The starting design was a 122-residue nanobody directed at a bacterial MoaD/ThiS family protein. It sat across a helical face of the target, with CDR1 on a largely hydrophobic patch, CDR2 alongside, and CDR3 reaching toward a neighbouring strand and loop.

Target: MAKEVLVKYFNIIRGITSKSEERIRLNDEAVLSDLLFHLIDIYGQSFEKYIFNDKRELNSYIHLARKGQLNTVSLKQKINNDDEYYLFVAISGG

Starting nanobody: QVQLVESGGGSVQPGESLRLSCQASGRELWRWDVAWYRQAPGKQRELVARIGPTGDPEYGDSAWGRFTISRDNTRNTVYLQMTSLNVEDTAVYYCNGHPRKHTVDREPLDYWGRGTQVTVSS

The predicted pose of the binder on its target:
Amino acid sequence: MAKEVLVKYFNIIRGITSKSEERIRLNDEAVLSDLLFHLIDIYGQSFEKYIFNDKRELNSYIHLARKGQLNTVSLKQKINNDDEYYLFVAISGG
Amino acid sequence: QVQLVESGGGSVQPGESLRLSCQASGRELWRWDVAWYRQAPGKQRELVARIGPTGDPEYGDSAWGRFTISRDNTRNTVYLQMTSLNVEDTAVYYCNGHPRKHTVDREPLDYWGRGTQVTVSS
């Protein structure tokens, strides 16, 4: 059963997508990394290189959060229908 | 287009080890599911190991405890480390690449290498 999620973009990421938010449909087996891979397919290499470093890990200034989730998201975590994700940039010491 | 190339096969004696490599040209594999399959003469092709983009490997029954799949995204390479080989491991080993399915609209194409022969004999 397909899942639909809302993704909200902030900071410079809004400039890359030209959107403040959008709904994304994913298959029922999708995990959070699949959401990001789908966005790479939509927005191309400028999005990819901004989100992922040369080792193919998230850049340290990129933050992905799920509405209502208190702990840090894992790229392995399952996507749930009606999830709401925030993708933003934060400069933090750590 | 994407071309998968296996290497590292050969002839060894029982108890020895081999490391197979699968590389791709034309495309990066880091967002793909990559698997090793094998086919012995007269048998159906069977899964040996699979590894996805998040690095959580899955092993077929024949590989458990003896084989390790891994990936090096900077080298665009997936490895199969085989230890404690026995004569039943003799087969052609194939690399299979599958872009992860993340939409409902279509099934991505599978890509297959031509295979590398592994022969275990005393």

All structures and binding changes here were computed, and none was measured in the lab. Numbering runs sequentially along each chain rather than following an antibody scheme, and every change is in the nanobody.

## Mutant 1: W30F/H102Y

Let's talk about W30F/H102Y. W30 in CDR1 lay against target F37, I40, E48, F52 and R56. H102 in CDR3 touched target L26 and D34, hydrogen-bonded to H38 and D41, and paired backbones with N27. The changes were predicted to hurt binding. The mutant could not be placed reliably, and either change could have been responsible.

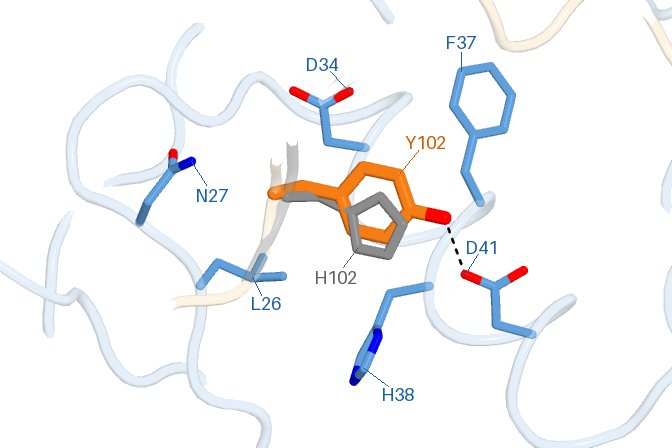
H102Y near target L26, N27, D34, F37, H38 and D41, with the old side chain gray, the new one orange and the target blue. Dashes in these pictures mark polar contacts in a single prediction; the description keeps to bonds found in a majority of the models.

## Mutant 2: K101D

K101 in CDR3 hydrogen-bonded through its backbone to target N27. The K101D variant was expected to bind about as well as the starting design. That bond survived amid small contact shifts elsewhere, probably because a backbone interaction depends little on side-chain charge.

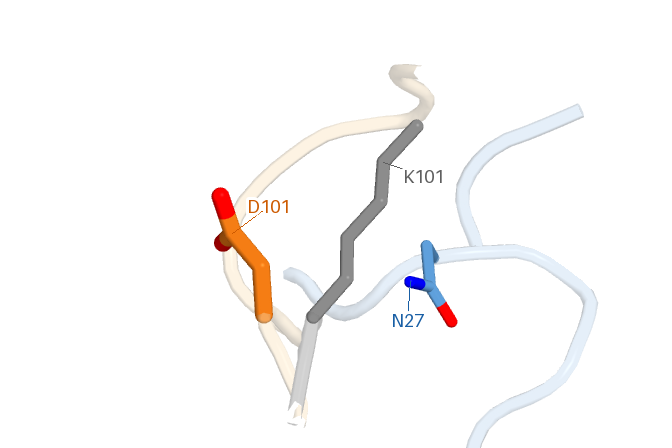
K101D beside target N27.

## Mutant 3: W30F

Here W30F was examined alone, shrinking the ring that covered the target's patch around F37 and F52. Predicted binding was greatly diminished, with no dependable pose. Phenylalanine may be too small to span this patch.

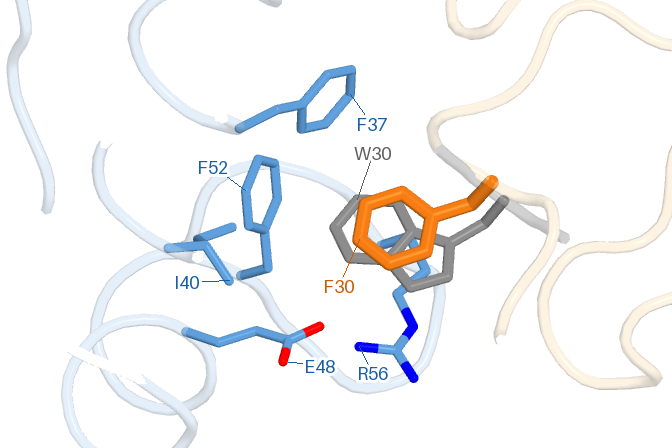
W30F with target F37, I40, E48, F52 and R56.

## Mutant 4: W30E/R100Y

W30E/R100Y replaced that same tryptophan along with CDR3's R100, which formed a salt bridge to target D34. The substitutions sharply reduced predicted affinity, and the pose became uncertain. A carboxylate on a hydrophobic patch and a lost salt bridge were both plausible causes.

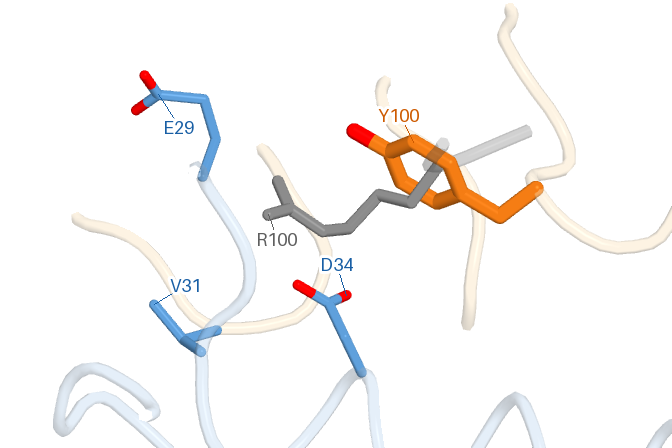
R100Y laid onto the earlier pose, near target E29, V31 and D34.

## Mutant 5: H102W

Consider H102W, at the histidine that bonded to target H38 and D41. It made essentially no difference to predicted binding. Tryptophan kept the bonds to target N27 and D41, lost the one to H38 and added contact with F37, perhaps an even trade.

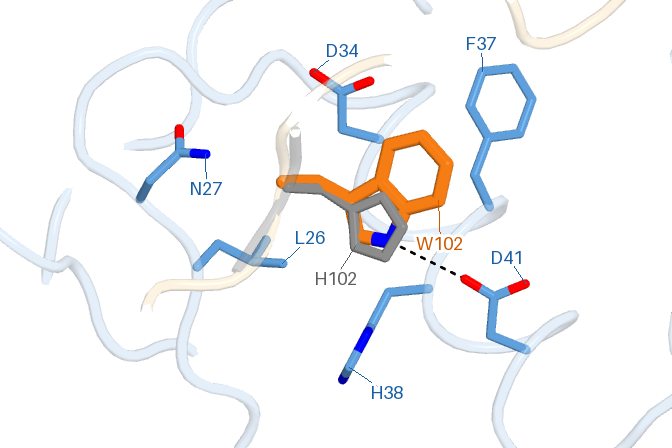
H102W among target L26, N27, D34, F37, H38 and D41.

## Mutant 6: R31L

R31 in CDR1 rested on target F37 and I40, hydrogen-bonded to the F37 backbone and formed a salt bridge with D41. The R31L variant was expected to bind far more weakly. No trustworthy pose emerged. Leucine offers hydrophobic surface but presumably could not replace the polar bonds.

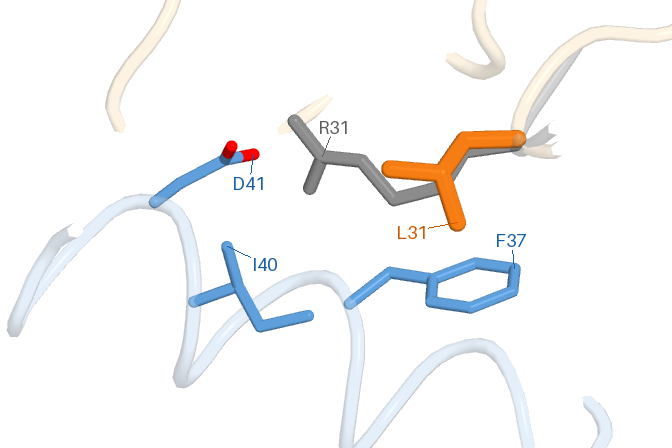
R31L laid onto the earlier pose, near target F37, I40 and D41.

## Mutant 7: E28W

Here the change was E28W in CDR1, where glutamate paired with target R56 but also lay near the like charge of E48. Modelled binding fell steeply, and placement was unreliable. The salt bridge may have outweighed the repulsion, or tryptophan may have been too bulky.

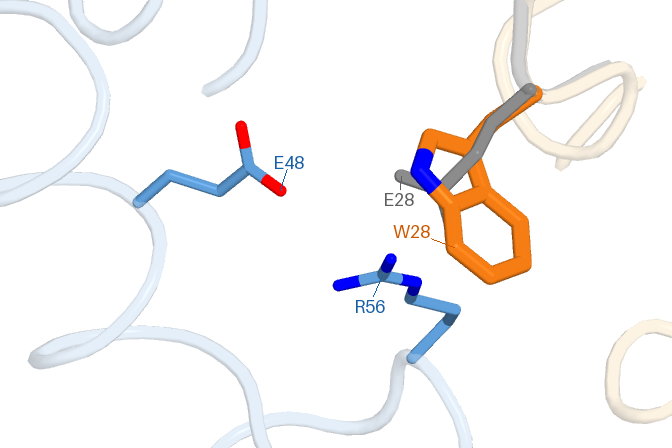
E28W laid onto the earlier pose, near target E48 and R56.

## Mutant 8: R31G

R31G removed the side chain linking CDR1 to target F37, I40 and D41. It greatly reduced predicted affinity and left the pose unresolved. Glycine supplies neither packing nor charge, and may also have loosened the loop.

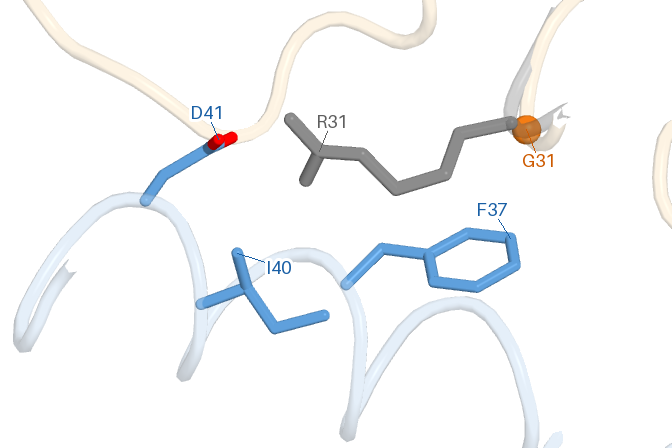
R31G laid onto the earlier pose, near target F37, I40 and D41.

## Mutant 9: T103S

Let's turn to T103S in CDR3, where threonine only grazed target R25, N27 and H38. The change was predicted to help binding, and this mutant became the current lead. Serine merely brushed target N27, so the contacts do not explain the gain.

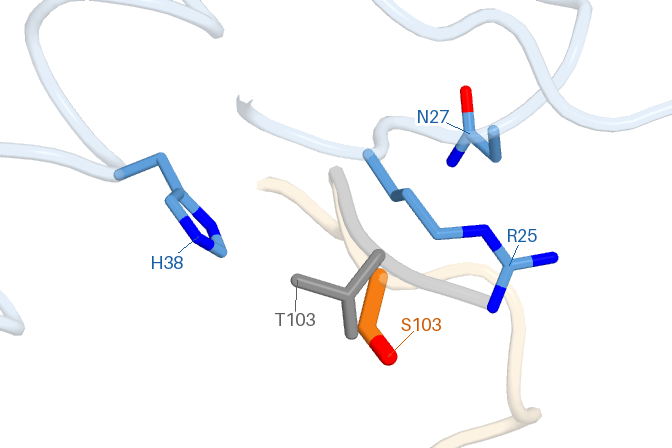
T103S near target R25, N27 and H38.

## Mutant 10: H102Y

In the current lead, H102 touched target D34 and F37 and bonded to N27, H38 and D41. The H102Y variant was expected to bind more strongly, and it was carried forward with T103S. Tyrosine gave up the bond to target H38, kept the other two, reached L26 and bonded to the F37 backbone. The nanobody's V104 also met target L26. A ring tipped with a hydroxyl seemed to suit this partly polar site.

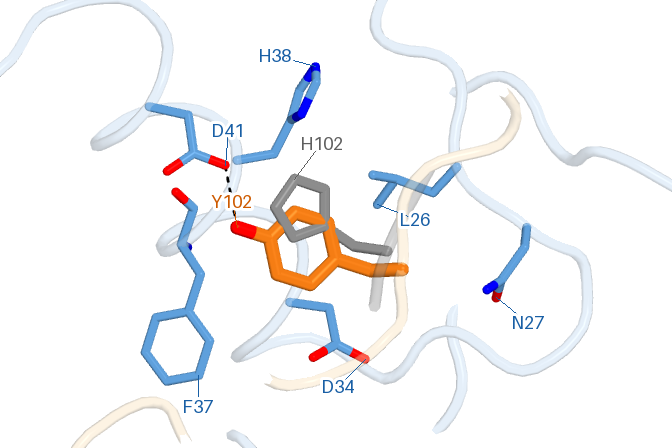
H102Y among target L26, N27, D34, F37, H38 and D41.

## Mutant 11: T54F/K101R

Here T54F/K101R was examined. T54 in CDR2 leaned on target K76, and K101 made its backbone bond to target N27. Predicted binding was enhanced, and both changes joined the current lead. F54 settled against target S33, F37, F52 and L75, while R101 kept the backbone bond. A few contacts lapsed, including Y102's bond to the backbone of target F37. The new hydrophobic packing was a plausible cause of the gain, but neither change was tested alone.

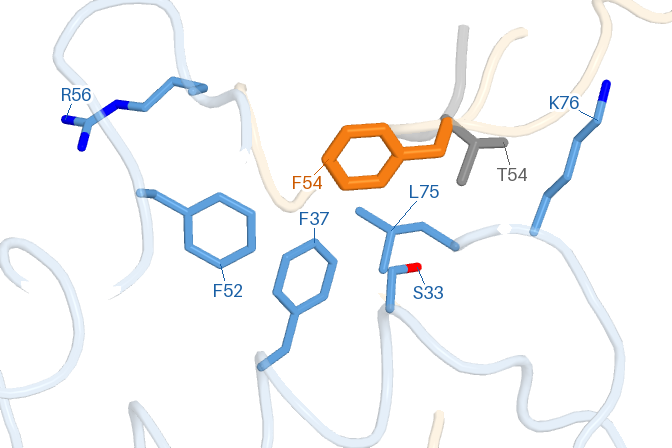
T54F with target S33, F37, F52, R56, L75 and K76.

## Mutant 12: R31Y/D56F

R31Y/D56F replaced two salt-bridging residues: R31, paired with target D41, and CDR2's D56, paired with target K76. The substitutions greatly reduced predicted affinity, leaving no credible pose. Aromatic rings probably could not stand in for the charge pairs, though each change's share was unknown.

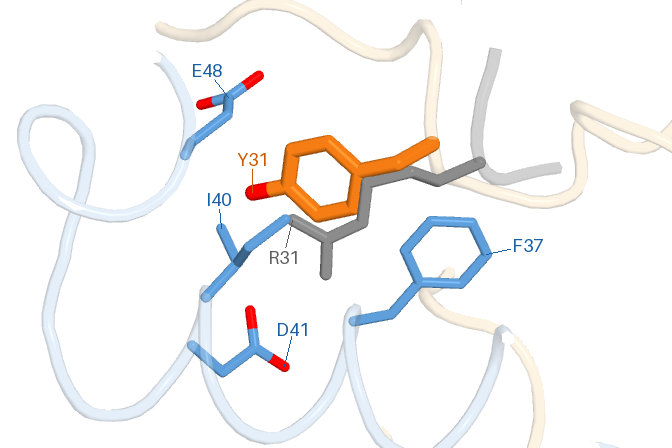
R31Y near target F37, I40, D41 and E48.

## Mutant 13: Y102G

Now take Y102G. Tyrosine contacted target L26, D34, F37 and H38 and bonded to N27 and D41. The change was predicted to hurt binding. Glycine held only target N27, through backbone bonds, so the lost side-chain contacts likely mattered.

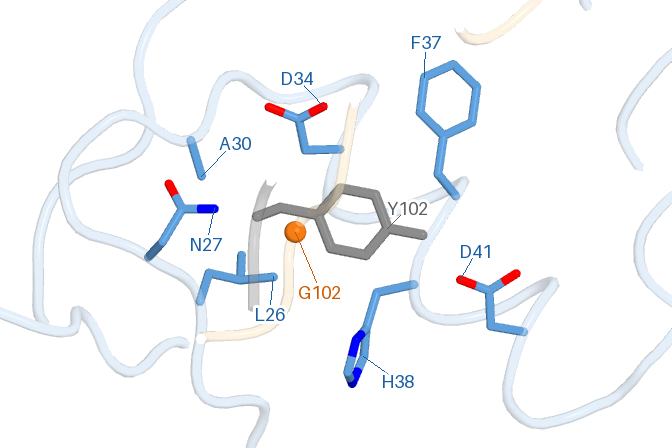
Y102G among target L26, N27, A30, D34, F37, H38 and D41.

## Mutant 14: Y102H

Y102H restored the original residue where tyrosine stretched from target L26 to D41. This variant was expected to bind far more weakly than the current lead. Histidine bonded to target N27, H38 and D41, but both it and V104 lost touch with target L26. That may have contributed, although the contacts do not explain why histidine fared worse than glycine.

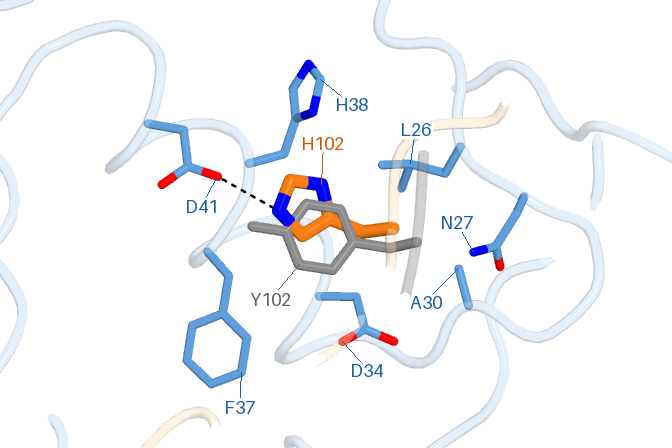
Y102H among target L26, N27, A30, D34, F37, H38 and D41.

## Mutant 15: R100K

Here R100K was examined, at an arginine that paired with target D34 and lay against F37. Computed binding was severely diminished. Lysine lost both interactions and only skimmed target D41, although W30 gained a hydrogen bond to target E48. Arginine's reach and flat guanidinium group apparently mattered beyond its charge.

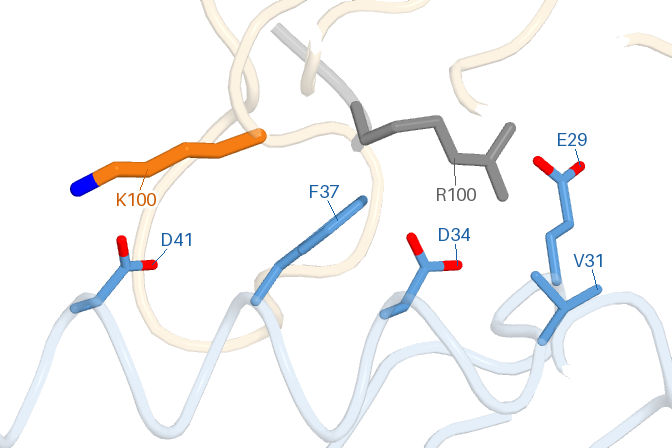
R100K near target E29, V31, D34, F37 and D41.

## Mutant 16: W30F

W30F was made in the current lead, where tryptophan still covered target F37, I40, E48, F52 and R56. The substitution sharply reduced predicted affinity. Phenylalanine kept target F37, F52 and R56 but missed I40 and E48, supporting the idea that the patch needs the larger ring.

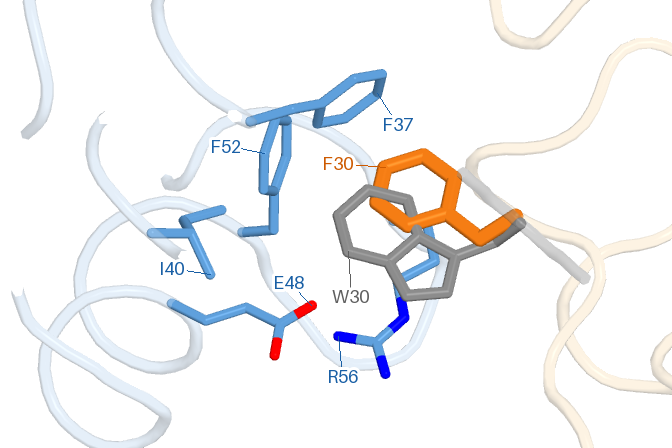
W30F with target F37, I40, E48, F52 and R56.

## Mutant 17: Y102T

Let's look at Y102T, which put a short hydroxyl side chain in place of the ring spanning target L26 to D41. It was predicted to hurt binding. Threonine touched target D34, F37 and H38 but lost L26 and the bonds to N27 and D41, probably in part for lack of reach.

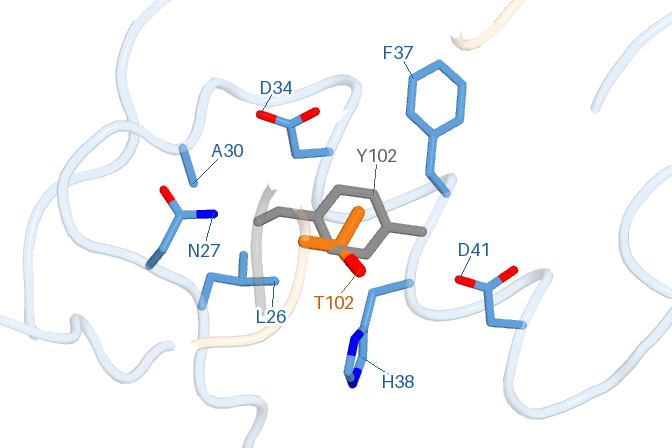
Y102T among target L26, N27, A30, D34, F37, H38 and D41.

## Mutant 18: R31N/D56S

R31N/D56S put neutral polar residues where R31 and D56 paired with target D41 and K76, respectively. The variant was expected to bind far more weakly, and its position on the target was uncertain. Short, uncharged groups presumably could not replace one or both salt bridges.

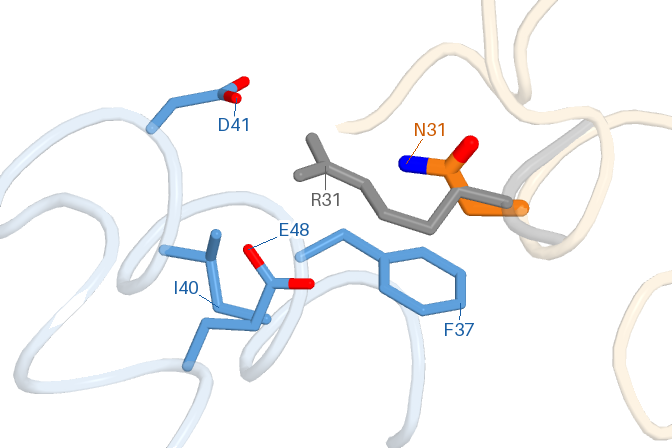
R31N near target F37, I40, D41 and E48.

## Mutant 19: E28L/R31E

Here E28L/R31E was examined, altering CDR1's partners for target R56 and D41, respectively. Predicted binding was greatly diminished, with no reliable pose. Leucine cannot form a salt bridge, and E31 would face a like charge in target D41, so either could have contributed.

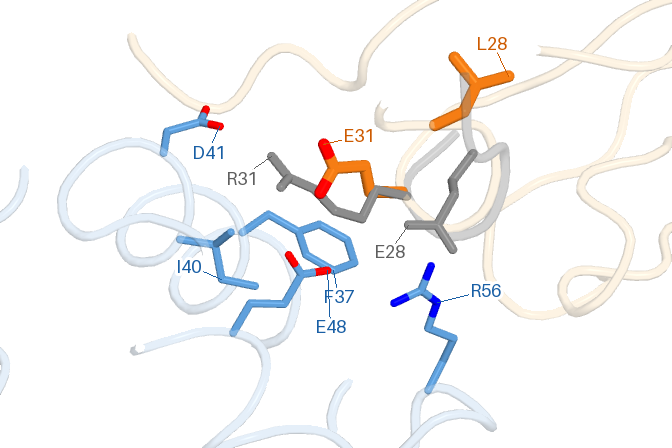
R31E and E28L near target F37, I40, D41, E48 and R56.

## What the predictions favor

The best design was mutant 11, carrying T54F/K101R/H102Y/T103S. It was predicted to bind far better than the start, with a confidently modelled interface.

Final nanobody: QVQLVESGGGSVQPGESLRLSCQASGRELWRWDVAWYRQAPGKQRELVARIGPFGDPEYGDSAWGRFTISRDNTRNTVYLQMTSLNVEDTAVYYCNGHPRRYSVDREPLDYWGRGTQVTVSS

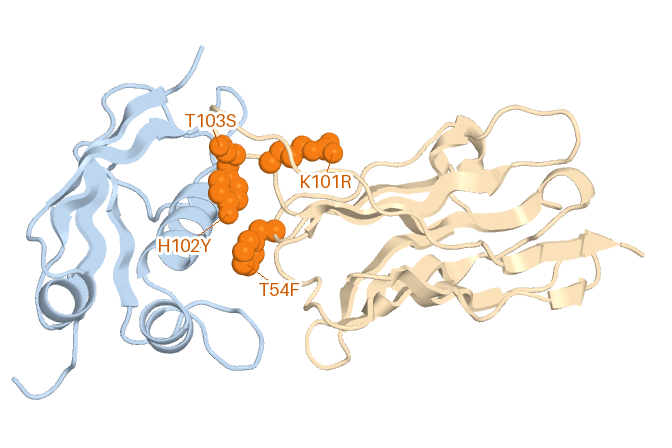
The final complex, with the target pale blue, the nanobody pale orange and the side chains that differ from the start as orange spheres.

The predictions favored a binder that surrounds target F37 with large side chains and pairs the charges around it. Tryptophan at nanobody position 30 covered the patch from target I40 to F52. At 102, tyrosine did best, touching target L26 and bonding to D41. Phenylalanine at 54 fitted against target F37, F52 and L75, though its benefit was seen only together with K101R.

Arginine was favored at nanobody positions 31 and 100, facing target D41 and D34, as was glutamate at 28, facing target R56. The nanobody's D56 paired with target K76 but was never changed alone. Position 101 bonded through its backbone and tolerated a charge reversal, while serine was preferred to threonine at 103 for unclear reasons.

The changes to avoid, by these predictions, are shrinking the nanobody's W30 or Y102 and giving up its salt bridges, even through a swap as conservative as R100K.